A minibinder against a GP-PDE domain-containing protein from an unclassified member of the Elusimicrobiota

The target was a GP-PDE domain-containing protein from an unclassified member of the Elusimicrobiota, and the sequence used may be one domain of a longer chain. Proteins of this family typically hydrolyse glycerophosphodiesters. The structures and binding effects described here are plausible, but all of them were computed and none was measured.

Target sequence: MKIIAHRGASGYAPENTLSAFELAMKMGSKAFEFDVHLTKDKQLVVHHDYDLKRTAGSPAKISGLDYAELKKINVGNKFGFPVERIPLLEEVVDLISPKAEWINFEIKNDGGAYPGIEEALLGFIRSRPALSAKSLFSSFDYTTLKKLRVLDKHIALGYLGHNLRAVFLLPAIMRARAVKAVNFHIALRLASRLNVALLRKAGFKVCVYTVNEKAAALQIQKMGVSGIFSNYPDILSKEKK

The site lay on two target helices and the loops beside them. The first helix supplied Leu169, Leu170, Pro171, Ile173, Met174, Arg175 and Arg177, and the second supplied Arg193, Leu194, Asn195, Leu198, Lys201 and Ala202. Loop residues His162, Asn163, Ala166, Val167, Phe168 and Ser192 completed it. The surface was therefore largely nonpolar, with basic residues set around it.

The binder was a minibinder of 64 residues, rich in acidic side chains.

Starting design: DDFDDDDDDEDFDDFELDSDDIELLAALFKFVMEFFDNDGPDSEDRVEVFDWLQYFKKVRAKFN

In its modelled complex, Phe12, Phe15 and Leu17 in the binder's N-terminal loop packed against target Pro171 and Met174 and their neighbours. Binder helix 1 added Leu24, Leu25, Leu28, Phe31, Val32 and Phe35, while Asp21 formed a salt bridge with target Arg177. Binder helix 2 contributed Trp52, Tyr55 and Phe56 over target Leu170, and Glu48, which hydrogen-bonded to target Ser192. Asp42 and Asp45 paired with target Arg193. This design was the first incumbent.

The first trial combined Glu10Val in the N-terminal loop with Glu48Ile in helix 2. The double variant was expected to be a weaker binder than the incumbent, which was kept. Glu10 had only grazed target Phe168 and Pro171, whereas Glu48 had hydrogen-bonded to target Ser192 and packed on Leu194. The variant's pose was too uncertain for new contacts to be read. Isoleucine cannot replace a side-chain hydrogen bond, which may have contributed, but the two swaps were not separated.

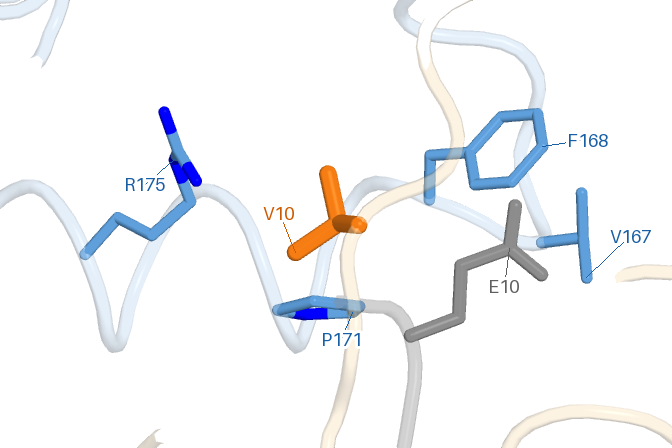
Close-up of Glu10Val, with the old side chain in gray, the new one in orange, and target residues Val167, Phe168, Pro171 and Arg175 in blue. Dashes in these pictures mark polar contacts in a single prediction; the discussion ignores those that don't recur across predictions.

The second trial made a single swap, Phe3Trp, near the binder's N-terminus. Predicted binding was essentially unchanged, and the incumbent stayed. Phe3 had no steady contact with the target, and Trp3 only brushed target Arg189. A larger aromatic ring probably matters little where the chain hardly meets its partner.

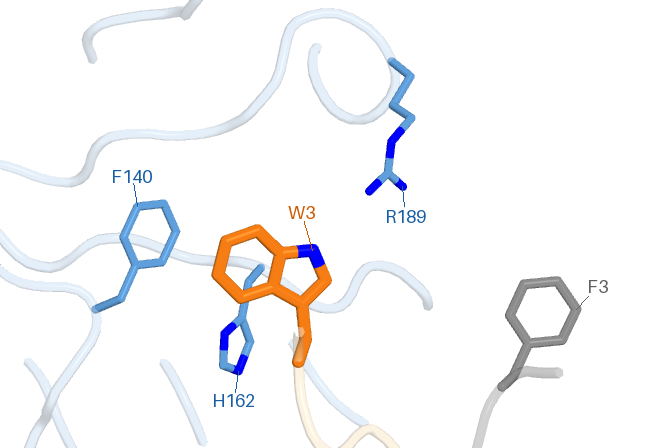
Close-up of Phe3Trp, with the old binder laid onto the new pose and target residues Phe140, His162 and Arg189 drawn.

The third trial paired Asp21His, at the start of helix 1, with Tyr55Trp in helix 2. Predicted binding was much weaker, so neither swap was carried forward. Asp21 had packed on target Met174 and formed the salt bridge with Arg177; Tyr55 had covered target Val167, Leu170 and Pro171. No reliable arrangement was predicted for the variant. Histidine lacks the negative charge that paired with Arg177, a likely cost, although the share owed to Trp55 cannot be told.

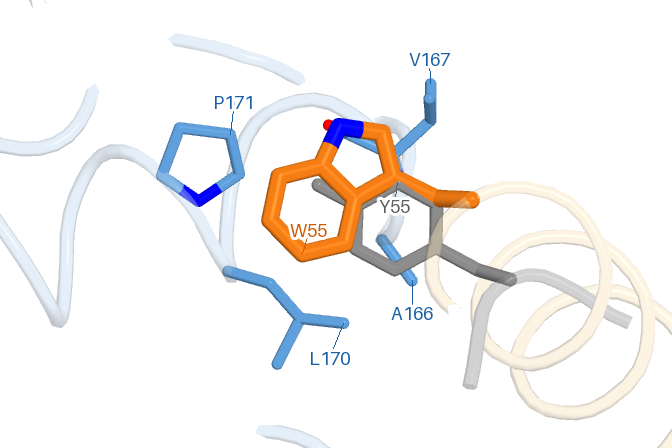
Close-up of Tyr55Trp, with target residues Ala166, Val167, Leu170 and Pro171 drawn.

The fourth trial tested Leu25Trp, in the middle of the helix 1 contact surface. The variant was expected to be a weaker binder, and the incumbent was retained. Leu25 had packed on target Leu170 and Met174, but the position of Trp25 against the target could not be predicted with confidence. Tryptophan is nonpolar enough for such a patch, so its much greater size is the likelier problem.

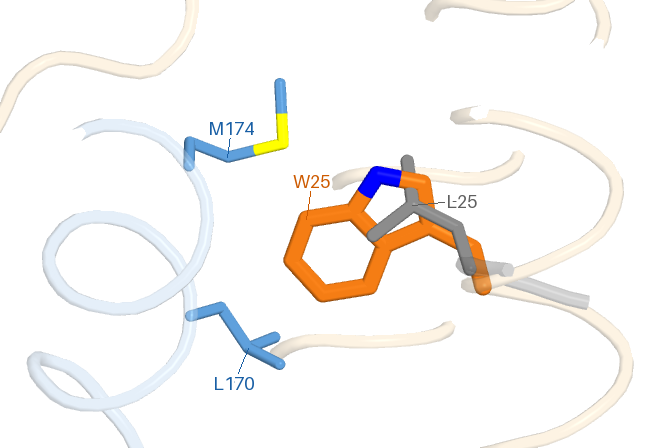
Close-up of Leu25Trp, with target residues Leu170 and Met174 drawn.

The fifth trial made the swap Phe31Ala, further along helix 1. Predicted binding was stronger, and Ala31 was carried into a new incumbent. Phe31 had packed on target Ala197, Leu198 and Lys201, while Ala31 only grazed Leu198. Elsewhere, binder Phe35 gained packing on target Ala197, and Asp51 gained contact with Arg165 and a side-chain hydrogen bond to the backbone of Ala166. Contacts from Leu17 to Met174, Leu28 to Ala202 and Phe56 to Leu170 were lost. The smaller side chain may have let its neighbours settle better, but this mixed exchange does not fully explain the gain.

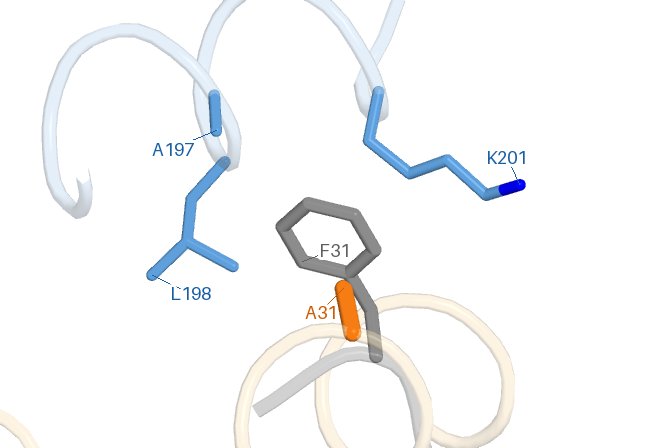
Close-up of Phe31Ala, with target residues Ala197, Leu198 and Lys201 drawn.

The sixth trial placed Leu24Phe in helix 1 of the incumbent that now carried Ala31. This variant was expected to bind more weakly and was set aside. Leu24 had packed on target Arg177 and Ala202; Phe24 kept both and added Ile173 and Met174. Around it, however, binder Leu28 exchanged target Leu198 for Ile173 and Ala202, and Asp51 lost its packing and salt bridge with Arg165. The bulkier ring probably disturbed its surroundings by more than its own added contacts repaid.

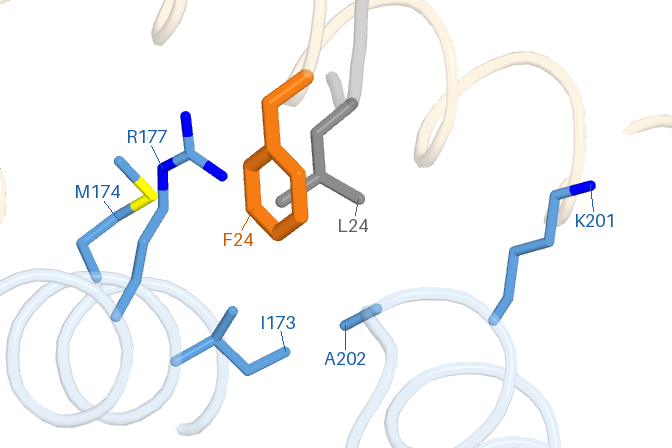
Close-up of Leu24Phe, with target residues Ile173, Met174, Arg177, Lys201 and Ala202 drawn.

The seventh trial joined Asp11Ala, in the N-terminal loop, to Leu24Phe. Predicted binding was again weaker, leaving the incumbent in place. Residue 11 only skimmed target Pro171 both before and after its swap. Phe24 made the same four contacts as in the preceding trial, Leu28 again gave up Leu198 for Ala202, and Asp51 again lost Arg165. Since Leu24Phe alone had already been unfavorable in this background, the simplest inference is that its bulk remained the burden and that Asp11Ala did not relieve it.

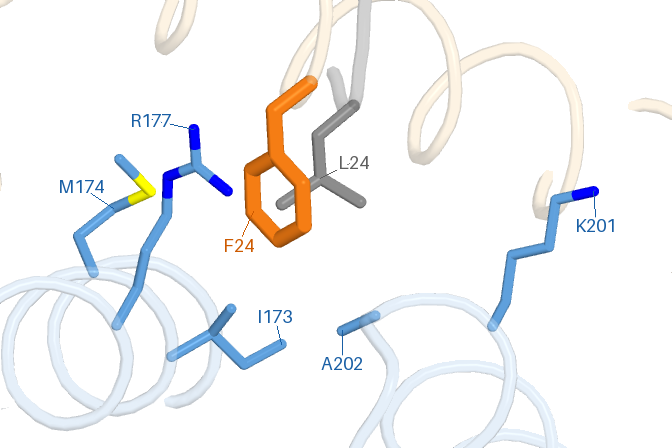
Close-up of Leu24Phe, made here together with Asp11Ala, with target residues Ile173, Met174, Arg177, Lys201 and Ala202 drawn.

The eighth trial introduced Gly40Glu in the loop between the binder's two helices. The variant was expected to be a stronger binder, and Glu40 joined Ala31 in the incumbent. Gly40 had made no steady contact, and Glu40 itself only grazed target Arg193. Next to it, the backbone of binder Asp39 gained a hydrogen bond to Arg193, while Phe35 lost Ala197 and Asp51 lost its packing on Arg165. A negative charge near the positive Arg193 is a plausible source of the benefit, even without close contact.

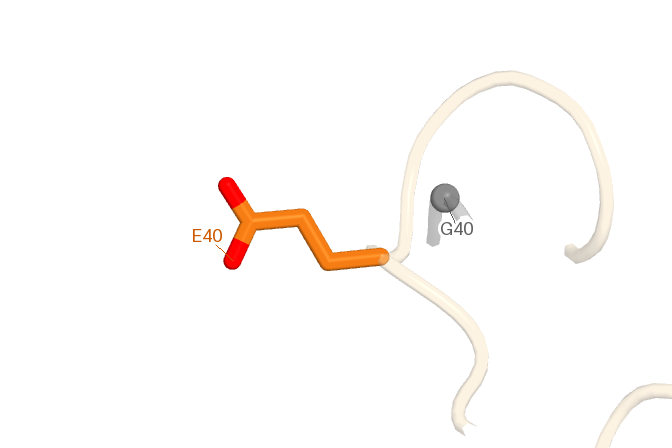
Close-up of Gly40Glu, where no target residue is close enough to be drawn.

The ninth trial changed two adjacent helix 2 residues, Glu48Lys + Val49Leu. Predicted binding was much weaker, and the incumbent was unchanged. Glu48 had hydrogen-bonded to target Ser192, whereas Lys48 merely brushed Ser192 and Asn195. Val49 had lightly touched Leu194, and Leu49 had no steady contact. The hydrogen bonds from the Asp39 backbone to Arg193 and from the Asp51 side chain to the Ala166 backbone also disappeared. Losing the Glu48 hydrogen bond probably hurt, as it may have done with isoleucine, but each time a second swap was present.

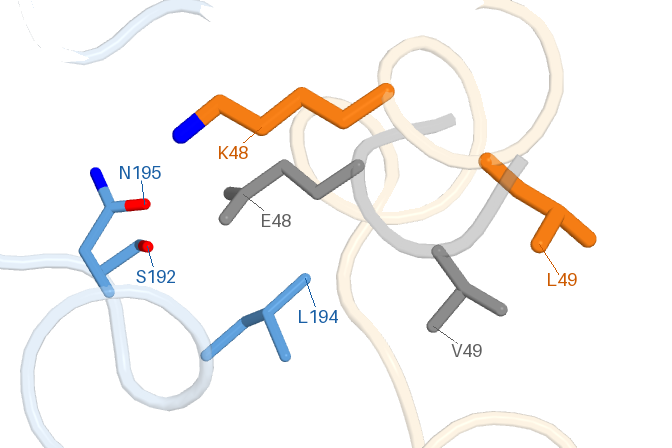
Close-up of Glu48Lys + Val49Leu, with target residues Ser192, Leu194 and Asn195 drawn.

The tenth trial returned to Leu24Phe, now in the background containing both Ala31 and Glu40. Here it was expected to be a much weaker binder, and Leu24 was kept. Phe24 once more reached target Ile173 and Met174 while holding Arg177 and Ala202. Binder Tyr55 gained Pro171 and Phe56 gained Leu170, yet Leu28 moved from Leu198 to Ala202, and the hydrogen bonds from Asp39 and Asp51 were lost. Excess bulk at this position again fits the result better than any shortage of contacts.

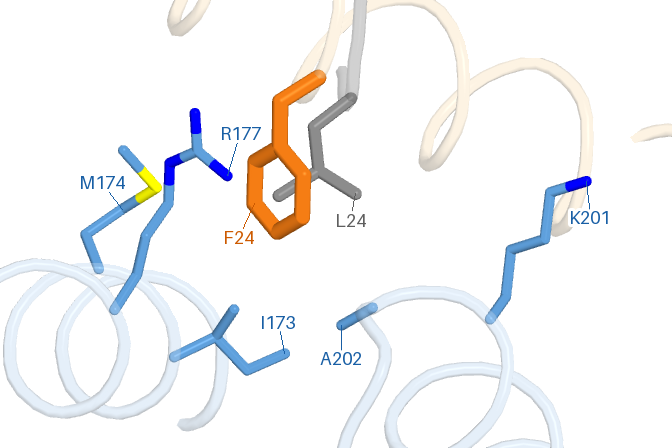
Close-up of Leu24Phe in the later background, with target residues Ile173, Met174, Arg177, Lys201 and Ala202 drawn.

The eleventh trial tested Phe35Tyr, near the end of helix 1. Predicted binding was much weaker, and the swap was dropped. Phe35 had packed on target Arg193 and Leu194; Tyr35 kept only Leu194. The Asp39 and Asp51 hydrogen bonds were lost as well. The two side chains differ by one hydroxyl group, so added polarity at a largely nonpolar contact is the likely fault.

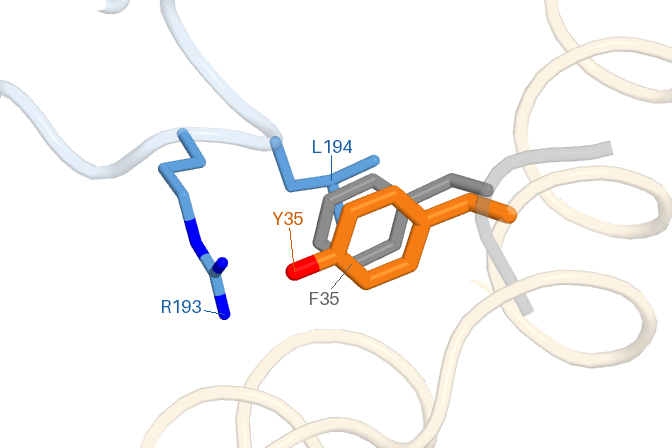
Close-up of Phe35Tyr, with target residues Arg193 and Leu194 drawn.

The twelfth trial combined two helix 2 swaps, Asp45Glu + Tyr55Met. The pair was expected to bind more strongly, and both were carried forward alongside Ala31 and Glu40. Glu45 preserved the salt bridge with target Arg193 and also packed on it. Met55 kept Val167 and Leu170, gave up Ala166, and gained Phe168 and Leu169. Trp52 gained Ile173 but lost Ala166, and Asp51 traded its hydrogen bond for packing on Val167. Retained charge at one position and a flexible nonpolar chain at the other both suit their surroundings, but their separate contributions are unknown.

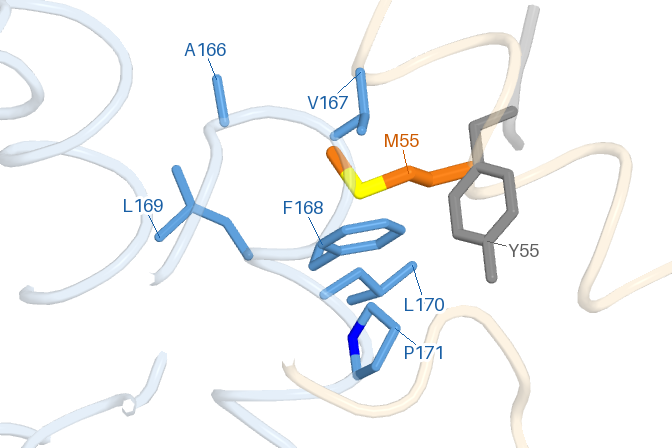
Close-up of Tyr55Met, with target residues Ala166, Val167, Phe168, Leu169, Leu170 and Pro171 drawn.

The thirteenth trial joined Glu10Gly in the N-terminal loop to Phe35Lys in helix 1. Predicted binding was much weaker, and the incumbent stood. Residue 10 grazed target Phe168 and Pro171 before and after. Lys35 still packed on Leu194 but brought a positive charge close to the positive Arg193. The Asp39 backbone hydrogen bond was lost, as was the contact from Met55 to Leu169. Repulsion between like charges is a likely contributor, though Glu10Gly was not tested alone.

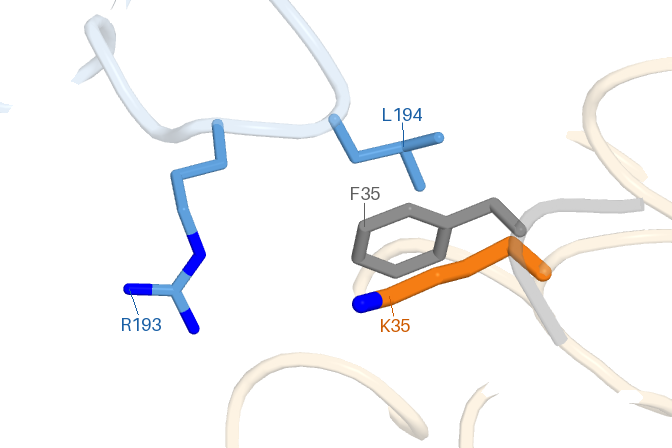
Close-up of Phe35Lys, with target residues Arg193 and Leu194 drawn.

The fourteenth trial repeated Phe3Trp in the newer background. Predicted binding was about level with the incumbent, which was not replaced. Neither aromatic side chain made steady contact with the target, and the only listed change was the loss of packing between binder Leu17 and target Met174. Position 3 probably lies too far from the main contacts for ring size to matter much.

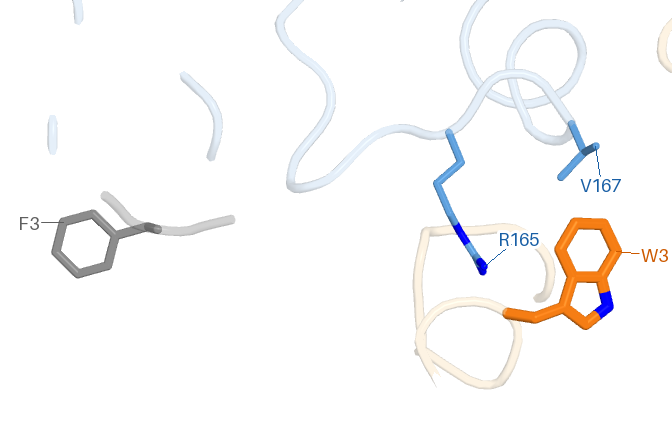
Close-up of Phe3Trp in the newer background, with the old binder laid onto the new pose and target residues Arg165 and Val167 drawn.

The fifteenth trial added Pro41Leu, in the loop between the helices, to Phe3Trp. The double variant was expected to be a weaker binder and was not adopted. Pro41 had lightly touched target Arg193, but Leu41 had no steady contact. The Asp39 backbone hydrogen bond to Arg193 was lost, and Met55 exchanged Phe168 and Leu169 for Pro171. Because Phe3Trp alone had been neutral in this same background, Pro41Leu was probably responsible, perhaps because leucine is less rigid than proline.

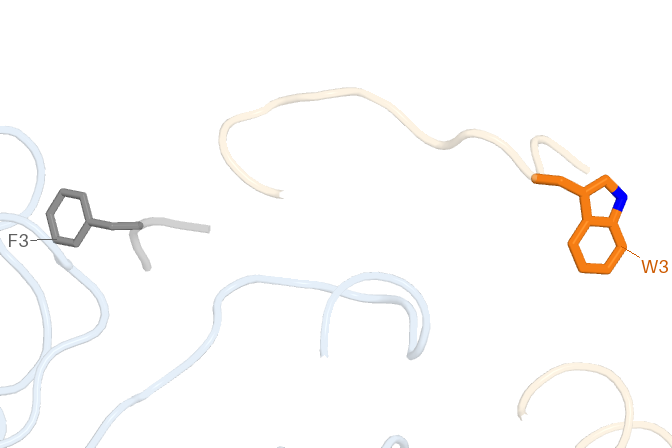
Close-up of Phe3Trp, made here together with Pro41Leu, with the old binder laid onto the new pose and no target residue close enough to be drawn.

The sixteenth trial combined Phe15Gln in the N-terminal loop with Leu25Tyr in helix 1. Predicted binding was weaker, and both original residues were kept. Phe15 had packed on target Pro171, Met174 and Arg175, but Gln15 held only Met174. Leu25 had covered Leu170 and Met174, but Tyr25 retained only Leu170. Both swaps added polarity to a mainly nonpolar area, a probable cost that cannot be divided between them.

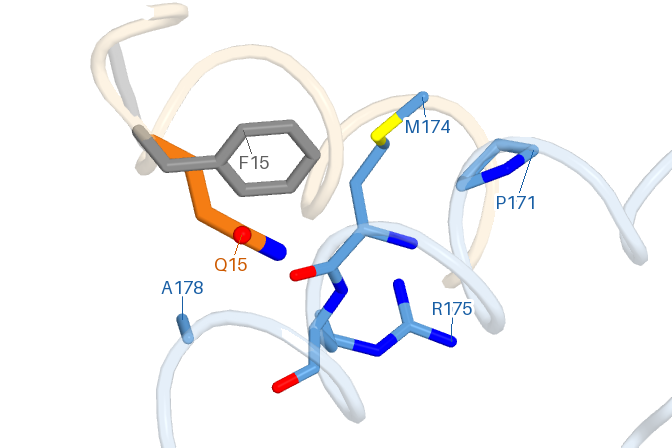
Close-up of Phe15Gln, with target residues Pro171, Met174, Arg175 and Ala178 drawn.

The seventeenth trial made the swap Asp9Glu in the N-terminal loop. Predicted binding hardly differed, and the incumbent kept its place. Asp9 had only skimmed target Phe168 and Arg175, while Glu9 made no steady contact. The negative charge was preserved and little contact was at stake, which probably explains the small effect.

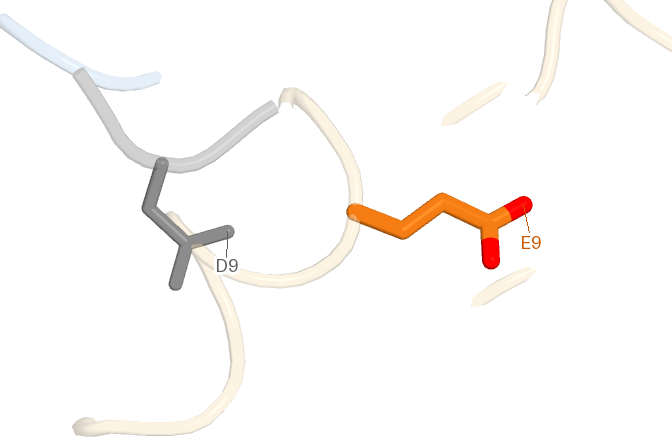
Close-up of Asp9Glu, with the old binder laid onto the new pose and no target residue close enough to be drawn.

The overall best design was therefore the incumbent from the twelfth trial, carrying Phe31Ala, Gly40Glu, Asp45Glu and Tyr55Met. It was expected to be a far stronger binder than the starting design, and its modelled interface was confident.

Final design: DDFDDDDDDEDFDDFELDSDDIELLAALFKAVMEFFDNDEPDSEERVEVFDWLQMFKKVRAKFN

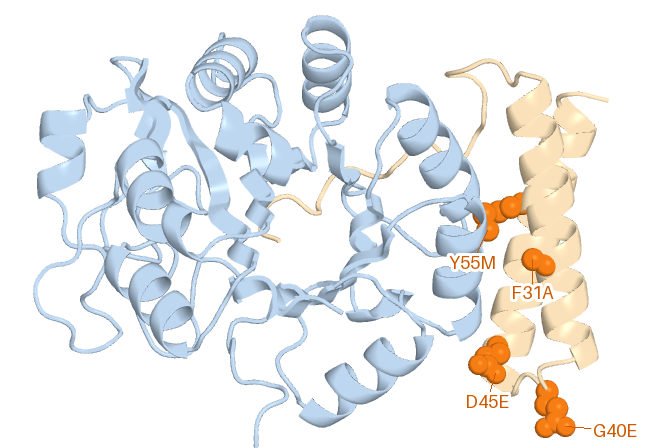
The whole final complex, with the target in pale blue, the binder in pale orange, and the side chains that differ from the start shown as orange spheres.

For this target, the predictions favor a nonpolar binder core bordered by acidic groups. Phe12, Phe15, Leu17, Leu24, Leu25, Leu28 and Val32 cover the target's two helices, joined by Trp52, Met55 and Phe56 from helix 2. Position 24 favors leucine over phenylalanine, and position 25 favors leucine over tryptophan, with tyrosine also doubtful there. Position 31 favors a small alanine. Position 35 favors phenylalanine, without an added hydroxyl or, more tentatively, a positive charge. Around target Arg193, the predictions favor Glu40 and, as part of a successful pair, Glu45. Glu48 appears worth keeping for its hydrogen bond to Ser192, and Asp21 for its salt bridge with Arg177, although neither was tested alone. Met55 looks suitable on the same paired evidence as Glu45. Pro41 is probably best left in place, whereas positions 3 and 9 seem to offer little to gain from the swaps tried. The main things to avoid are excess bulk in the helix 1 core, polar groups at its nonpolar contacts, and the loss of negative charge beside the target's arginines.